The target was the putative HTH-type transcriptional regulator YdfH from Gammaproteobacteria.

Target sequence: MLKVERPKTLKENALESLRDAITSNLFKPGDRLVERTLCESMGVSRTVVRECIRHLESERLVIGIPNSGFVVASISPEEVKEIYDIRALLECSAVGECCKRATPEVIKELYQIHKGIAASLKNNDVNQGLRLTTQFYELIFATAEKHVSWDLVEQLNSRISRLRGLTLNTLGRKTSGPLDLLLIVKAMEEKDEAKAVDLCAQHLKEACELAMSVDQGVKNEIRAI

Starting minibinder sequence: GMTEKEIVEAMKELVARYPDNEELKKMFRPFMRRYRRGEATLGGLEFSLILLKNNVKSLRAAQ

The predicted pose of the binder on its target:
Amino acid sequence: MLKVERPKTLKENALESLRDAITSNLFKPGDRLVERTLCESMGVSRTVVRECIRHLESERLVIGIPNSGFVVASISPEEVKEIYDIRALLECSAVGECCKRATPEVIKELYQIHKGIAASLKNNDVNQGLRLTTQFYELIFATAEKHVSWDLVEQLNSRISRLRGLTLNTLGRKTSGPLDLLLIVKAMEEKDEAKAVDLCAQHLKEACELAMSVDQGVKNEIRAI
Amino acid sequence: GMTEKEIVEAMKELVARYPDNEELKKMFRPFMRRYRRGEATLGGLEFSLILLKNNVKSLRAAQ
């Protein structure tokens, strides 16, 4: 798998790139995924494009429209609220347990990931910022030994990352979001579990309010990907 | 968001950083051809940059 000449399989690269375009809100709700255009732009077979679209559909990032093909999905306000309710239950529990279990080495790694998030967002590399944010929480859940909880979060991760990406369009959020994560890590370093959990809960409450209020950028522009 | 000019410069910088990578050049040339013909949209250029970045990320993981 480490060969430079092996493309990270044609499917793997194509799928990651399409997912990145959706989660960073480059491809907006209602945008149509046209197989021929994607084949041409990605340099892959029609079979590969179809497989990518099916994966994105299973992640709820894309929906099929009878007789019209596939479009980027929107996330209803009710679904947003429910996703954040689930996040609060699972993430606050993991933050609390991680606070109890984290070694100095884990704390150092959390700070390093946070620094990468902040730097990526400052440079407008939204996809890298979202990937590092997923890694930040993955480390928290792993340290908490909450593997089943992480499996559930991971099933929602594409939509969670999409919602994170949408909130980053709010002025100042590329700075305030990473600052919230920094404060959580500082509370963990201090072994202040109650503070870490409260900071996590407040961060999620604010993120939910932003996600409920953002325009998802529904476009009528359909074919020019 | 980035302008078309900023995106194109980012792609050129990325390709220049890996001068021995023929696959990256093979991906880049068609993108630039479409751009020079006026056939690229802003969204298409942004997607092309995502494709190039992910190719480079795969290379770094192999090192």

All structures and binding outcomes were computed predictions, not measurements.

## Design 1: L51F

Introduced into the starting binder, L51F was a predicted improvement for binding and was carried forward. On binder helix 3, Leu51 had touched target Ser17 and Met42. Phenylalanine kept both and also reached target Leu10, Asn13 and Ala14, suggesting that the larger ring filled this surface better. Nearby, binder Phe47 gained contact with target Ser41, and binder Asn55 hydrogen-bonded to target Asn13.

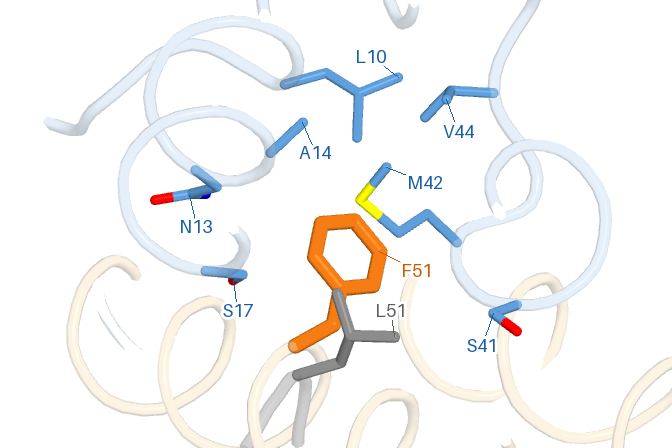
L51F, with the old side chain in gray, the new one in orange, and target residues including Leu10, Asn13, Ala14 and Met42 in blue. The close-ups each come from a single predicted structure, whose polar contacts are dashed; the discussion ignores those that don't recur across predictions.

## Design 2: F47Y

Carrying F47Y, the modelled complex appeared far less stable than the best design so far. Phe47, on binder helix 3, had nestled among target Ser17, Leu18, Ala21, Phe27, Leu38, Ser41 and Met42. The tyrosine variant could not be placed reliably, perhaps because its hydroxyl was costly to bury in this largely nonpolar pocket.

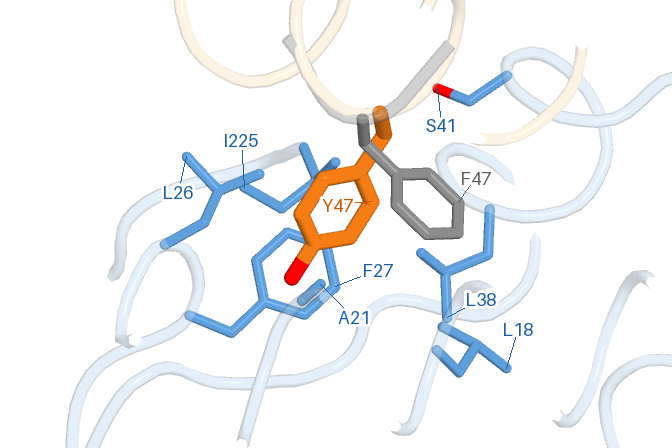
F47Y laid onto the earlier design's pose, near target Leu18, Ala21, Phe27 and Leu38.

## Design 3: F51E

Per the model, F51E probably lowered affinity sharply. Binder Phe51 had covered a target patch that included Leu10, Ala14 and Met42, whereas glutamate yielded no dependable binding arrangement. A carboxylate there would presumably shed water without finding a compensating charge.

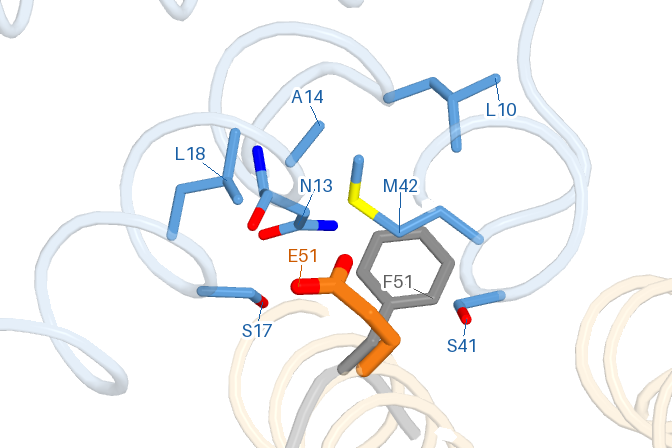
F51E laid onto the earlier design's pose, near target Leu10, Ala14, Ser17 and Met42.

## Design 4: G43K

With G43K in place, predicted binding rose greatly, and the edit was kept. Binder Gly43, on helix 3, had only grazed target Leu26. Lysine lay against target Leu26 and Phe27 and formed a salt bridge with target Asp31, so its hydrocarbon stem and charged tip both seemed to find partners. Binder Phe31 also met target Met42, and binder Arg34 paired with target Glu40.

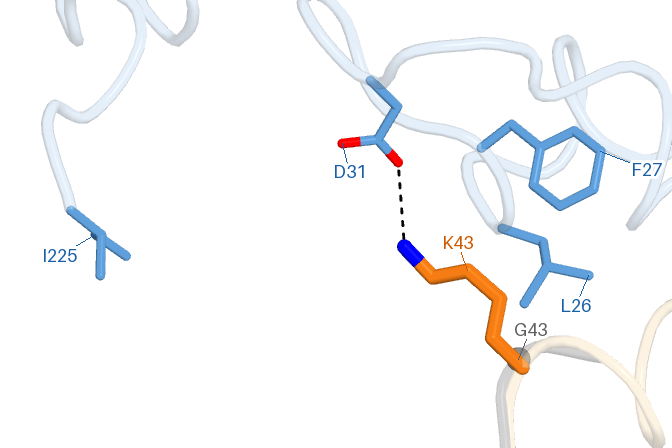
G43K beside target Leu26, Phe27 and Asp31.

## Design 5: E23D and N55D

E23D and N55D left a binder predicted to be weaker than the best design so far. Binder position 23, on helix 2, had no persistent target contact with either side chain. On helix 3, Asp55 kept the hydrogen bond to target Asn13 but lost the asparagine's packing against it. The links from binder Arg34 to target Glu40 and from binder Ser58 to target Asn13 also disappeared. These losses may have mattered, but neither edit was tested alone.

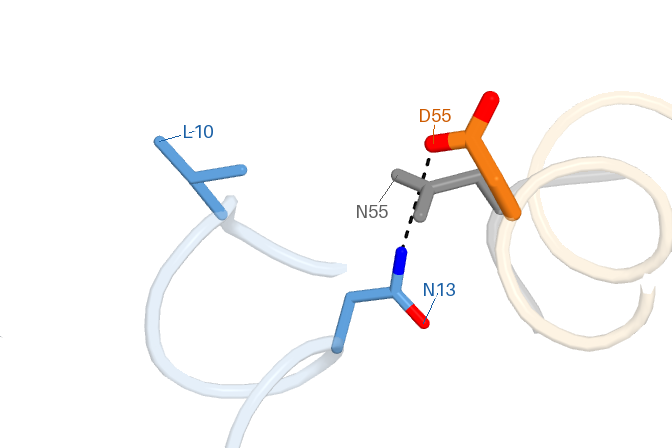
N55D beside target Leu10 and Asn13.

## Design 6: F47Y

After F47Y, now alongside Lys43, the binder was predicted to bind much more loosely. Phenylalanine had still occupied the pocket around target Leu18, Phe27 and Leu38, but tyrosine again gave no trustworthy complex. The contacts added with binder Lys43 apparently could not offset the hydroxyl.

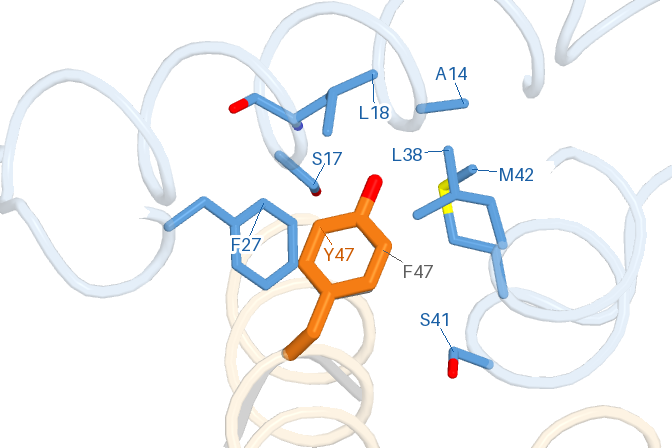
F47Y among target Leu18, Phe27, Leu38 and Met42.

## Design 7: K43F

Introduced into the best design so far, K43F was a predicted setback for binding. The ring still touched target Leu26 and Phe27 and reached Arg223, while binder Thr41 hydrogen-bonded to the backbone of target Ala224. However, the salt bridge to target Asp31 vanished, as did contacts from binder Phe31, Arg34 and Ser48 to target Met42, Glu40 and Ser41, respectively. Nonpolar bulk seemed an incomplete substitute for lysine.

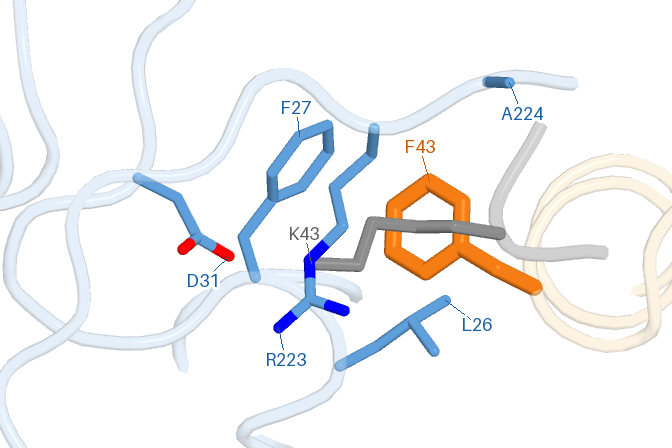
K43F beside target Leu26, Phe27, Asp31 and Arg223.

## Design 8: P30R

Carrying P30R, the modelled complex appeared more stable, and this became the best design so far. Pro30, on binder helix 2, had made no lasting target contact, and arginine only brushed target Met42 and Gly43. Binder Asn55 and Ser58 even lost their hydrogen bonds to target Asn13. The contacts did not explain the gain, although removing a proline may have favored the helix.

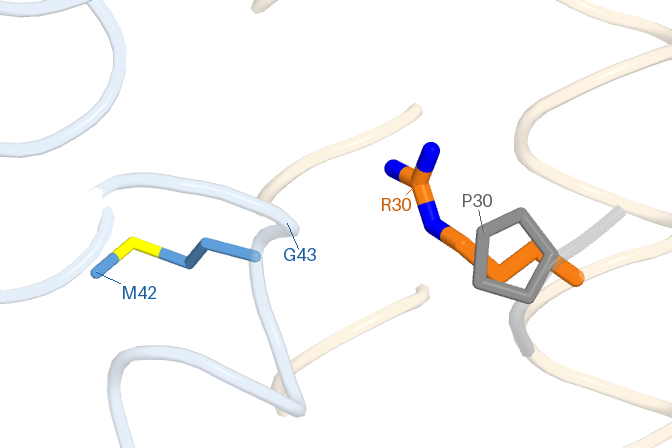
P30R near target Met42 and Gly43.

## Design 9: F47L and F51M

Per the model, F47L with F51M probably did not alter affinity, and both phenylalanines stayed. Binder Leu47 retained target Ser17, Phe27, Ser41 and Met42 but no longer reached Leu18, Ala21 or Leu38. Binder Met51 preserved the ring's contacts and added a backbone hydrogen bond with target Asn13. Aromatic rings thus seemed dispensable when both replacements were hydrophobic, though one edit could have offset the other.

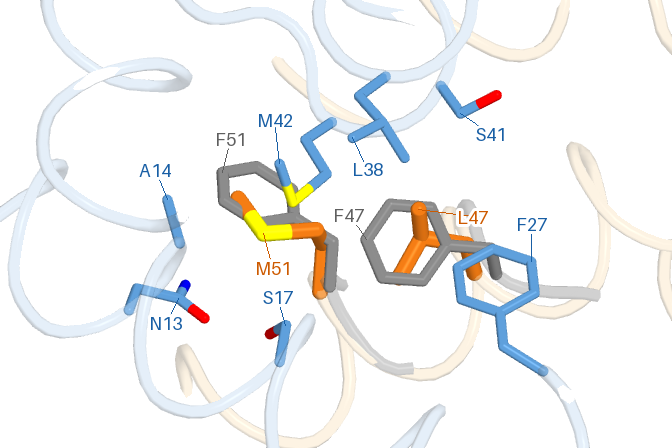
F47L and F51M among target Asn13, Ser17, Phe27 and Met42.

## Design 10: F51R

With F51R in place, predicted binding fell steeply. Binder Phe51 had rested on target Asn13, Ala14, Ser17 and Met42, and no reliable placement emerged with arginine. Together with F51E, this suggested that the patch tolerated neither sign of charge.

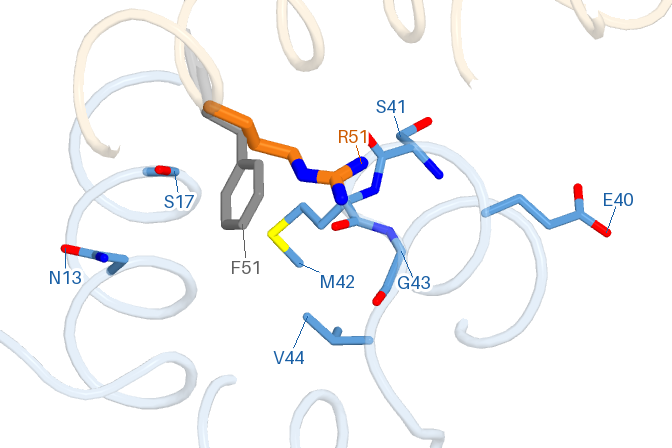
F51R laid onto the earlier design's pose, near target Asn13, Ser17 and Met42.

## Design 11: K57R

K57R left the binder about equally good in the prediction and was not adopted at this step. Lys57, on binder helix 3, had sat near the like-charged target Arg131. Arginine formed a salt bridge with target Glu16 and leaned against Arg131, but lay close to the positive charges of both that residue and target Lys8. Attraction and repulsion may have cancelled.

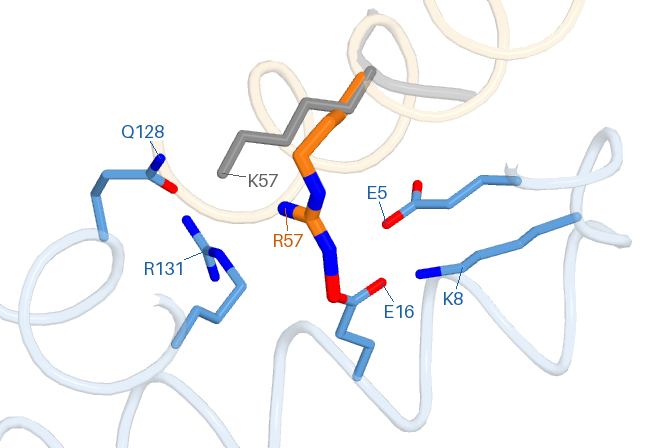
K57R among target Lys8, Glu16 and Arg131.

## Design 12: G44E

After G44E, the binder was expected to bind as before, and glycine was retained. Gly44, on binder helix 3, had scarcely reached target Ser41, whereas glutamate touched target Thr37. There seemed to be room for a longer side chain, but its charge found no partner.

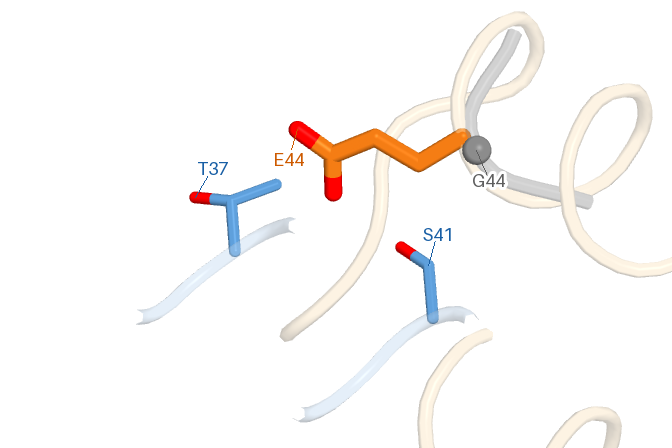
G44E beside target Thr37 and Ser41.

## Design 13: F47Y

Introduced into the binder that now carried Arg30, F47Y was again a large setback for predicted binding. This time tyrosine sat in the pocket and touched the same target residues as phenylalanine, so the contacts alone did not account for the loss. Burial of a hydroxyl without a hydrogen-bond partner remained a plausible cause.

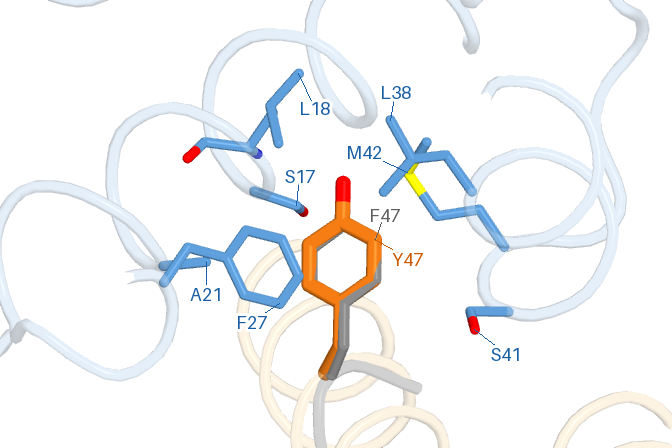
F47Y among target Leu18, Ala21, Phe27, Leu38 and Met42.

## Design 14: K57R and R60D

Carrying K57R and R60D, the modelled complex appeared more stable than the best design so far, and both edits were kept. Unlike lysine, binder Arg57 formed salt bridges with target Glu5 and Glu16, though it lay near target Lys8 and Arg131. Position 60, also on binder helix 3, made no consistent target contact before or after. Binder Lys43 and Asn55 gained hydrogen bonds to the target's Leu26 backbone and Asn13, respectively, while binder Phe31 lost contact with target Ser41.

Because K57R alone had been neutral, the gain pointed to R60D or to the combination. Reducing the binder's positive charge near a partly basic target surface may have helped.

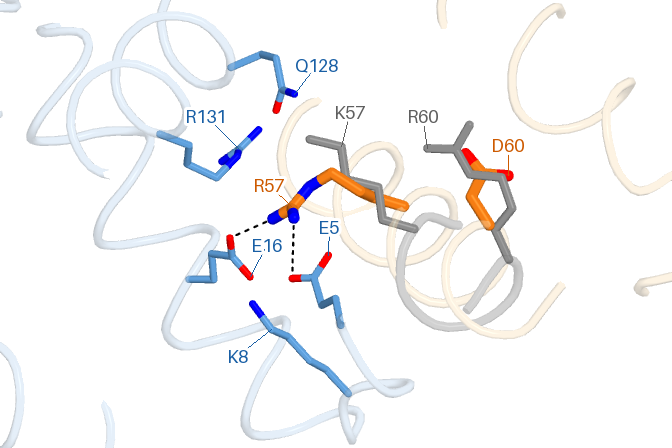
K57R and R60D, shown with target Glu5, Lys8, Glu16 and Arg131.

## Design 15: F31L and N54D

Per the model, F31L with N54D probably lowered affinity greatly. On binder helix 2, Phe31 had touched target Met42, but leucine only skimmed target Glu40 and Ser41. On helix 3, Asn54 had contacted target Glu16 and hydrogen-bonded to Ser17 and Asp20, whereas aspartate held no stable contact. The binder shifted, gaining some contacts elsewhere, but its Ile50 left target Ser17 and Ala21. Repulsion from target Glu16 and Asp20 was a plausible cause, although the edits were not separated.

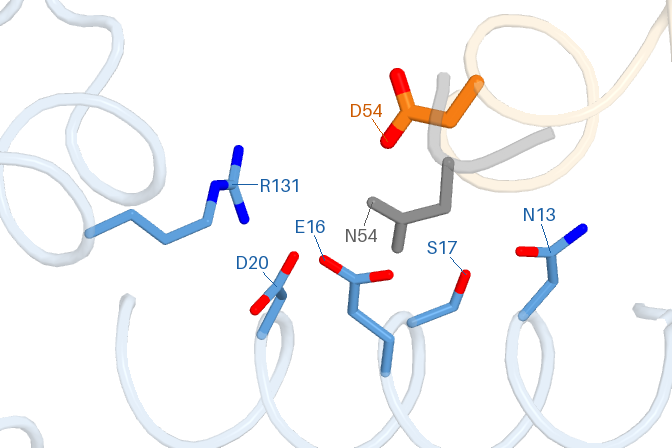
N54D near target Glu16, Ser17 and Asp20.

## Design 16: N54S

With N54S in place, predicted binding stayed level, and asparagine was retained. Binder Ser54 traded the hydrogen bonds to target Ser17 and Asp20 for others to Asn13 and Glu16, and binder Arg57 gained a salt bridge with target Asp20. One polar network apparently substituted for another.

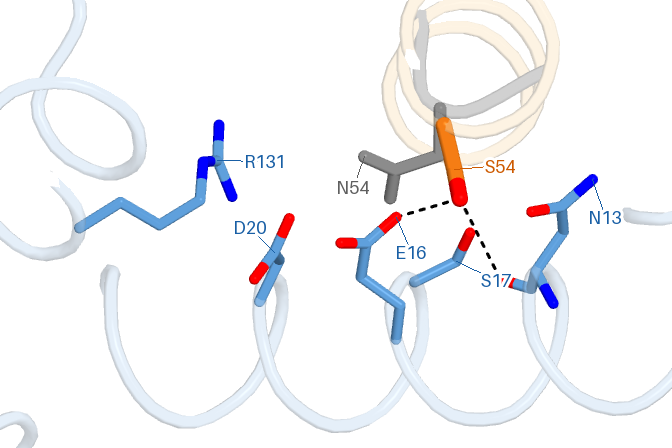
N54S among target Asn13, Glu16, Ser17 and Asp20.

## Design 17: F31Y

F31Y left the binder about as strong in the prediction and was not carried forward. Binder Phe31 had rested against target Met42, while tyrosine made only glancing contact with target Ser41 and Met42. Binder Lys43 also lost its hydrogen bond to the backbone of target Leu26. Position 31 seemed more forgiving of a hydroxyl than position 47, perhaps because it was less enclosed.

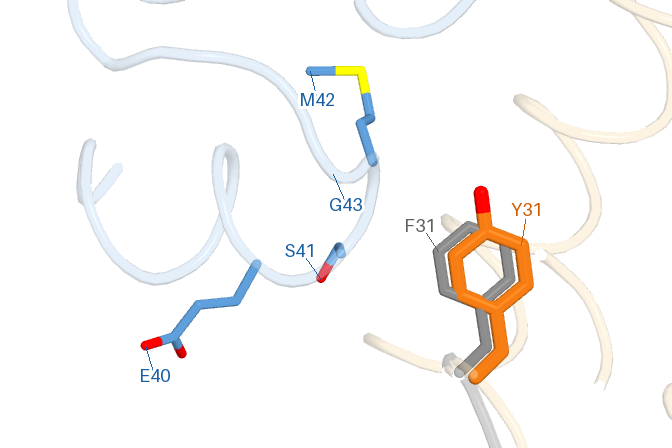
F31Y near target Ser41 and Met42.

## The best design overall

Design 14 ranked highest, combining P30R, G43K, L51F, K57R and R60D. It was predicted to bind far better than the starting design, and its interface was modelled with confidence.

Final sequence: GMTEKEIVEAMKELVARYPDNEELKKMFRRFMRRYRRGEATLKGLEFSLIFLKNNVRSLDAAQ

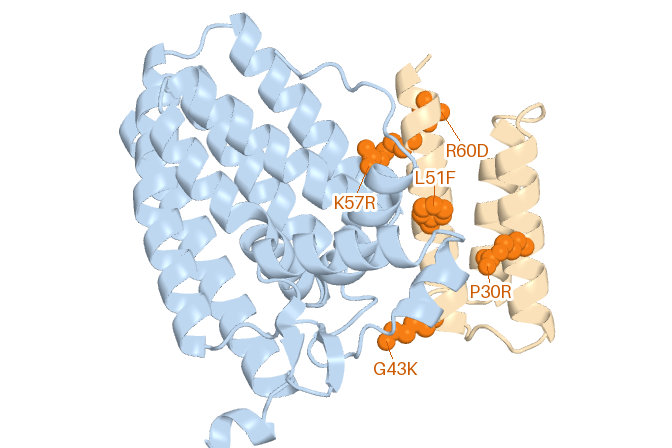
The whole final complex, with the target in pale blue, the binder in pale orange and the side chains that differ from the start as orange spheres.

## What the predictions favored

Binder helix 3 carried most of the interface, and the predictions favored hydrophobic side chains at its center. Phe47 suited the pocket lined by target Leu18, Ala21, Phe27, Leu38 and Met42, with binder Ile50 alongside. At position 51, phenylalanine outranked leucine on the surface around target Asn13, Ala14 and Met42. Leu47 and Met51 were tolerated as a pair.

Around this core, the predictions favored lysine at binder position 43, reaching across target Leu26 and Phe27 to Asp31, and a neutral hydrogen-bonding residue, asparagine or serine, at position 54. Binder Arg57, facing target Glu5 and Glu16, helped only when accompanied by R60D. On helix 2, arginine was preferred to proline at position 30. In the final model it hydrogen-bonded to the backbone of target Glu40, whose side chain paired with binder Arg34.

The changes to avoid in the binder, according to the predictions, were above all tyrosine at 47, either charge at 51, and F31L combined with N54D. Phenylalanine in place of Lys43, and E23D combined with N55D, carried smaller but clear predicted costs.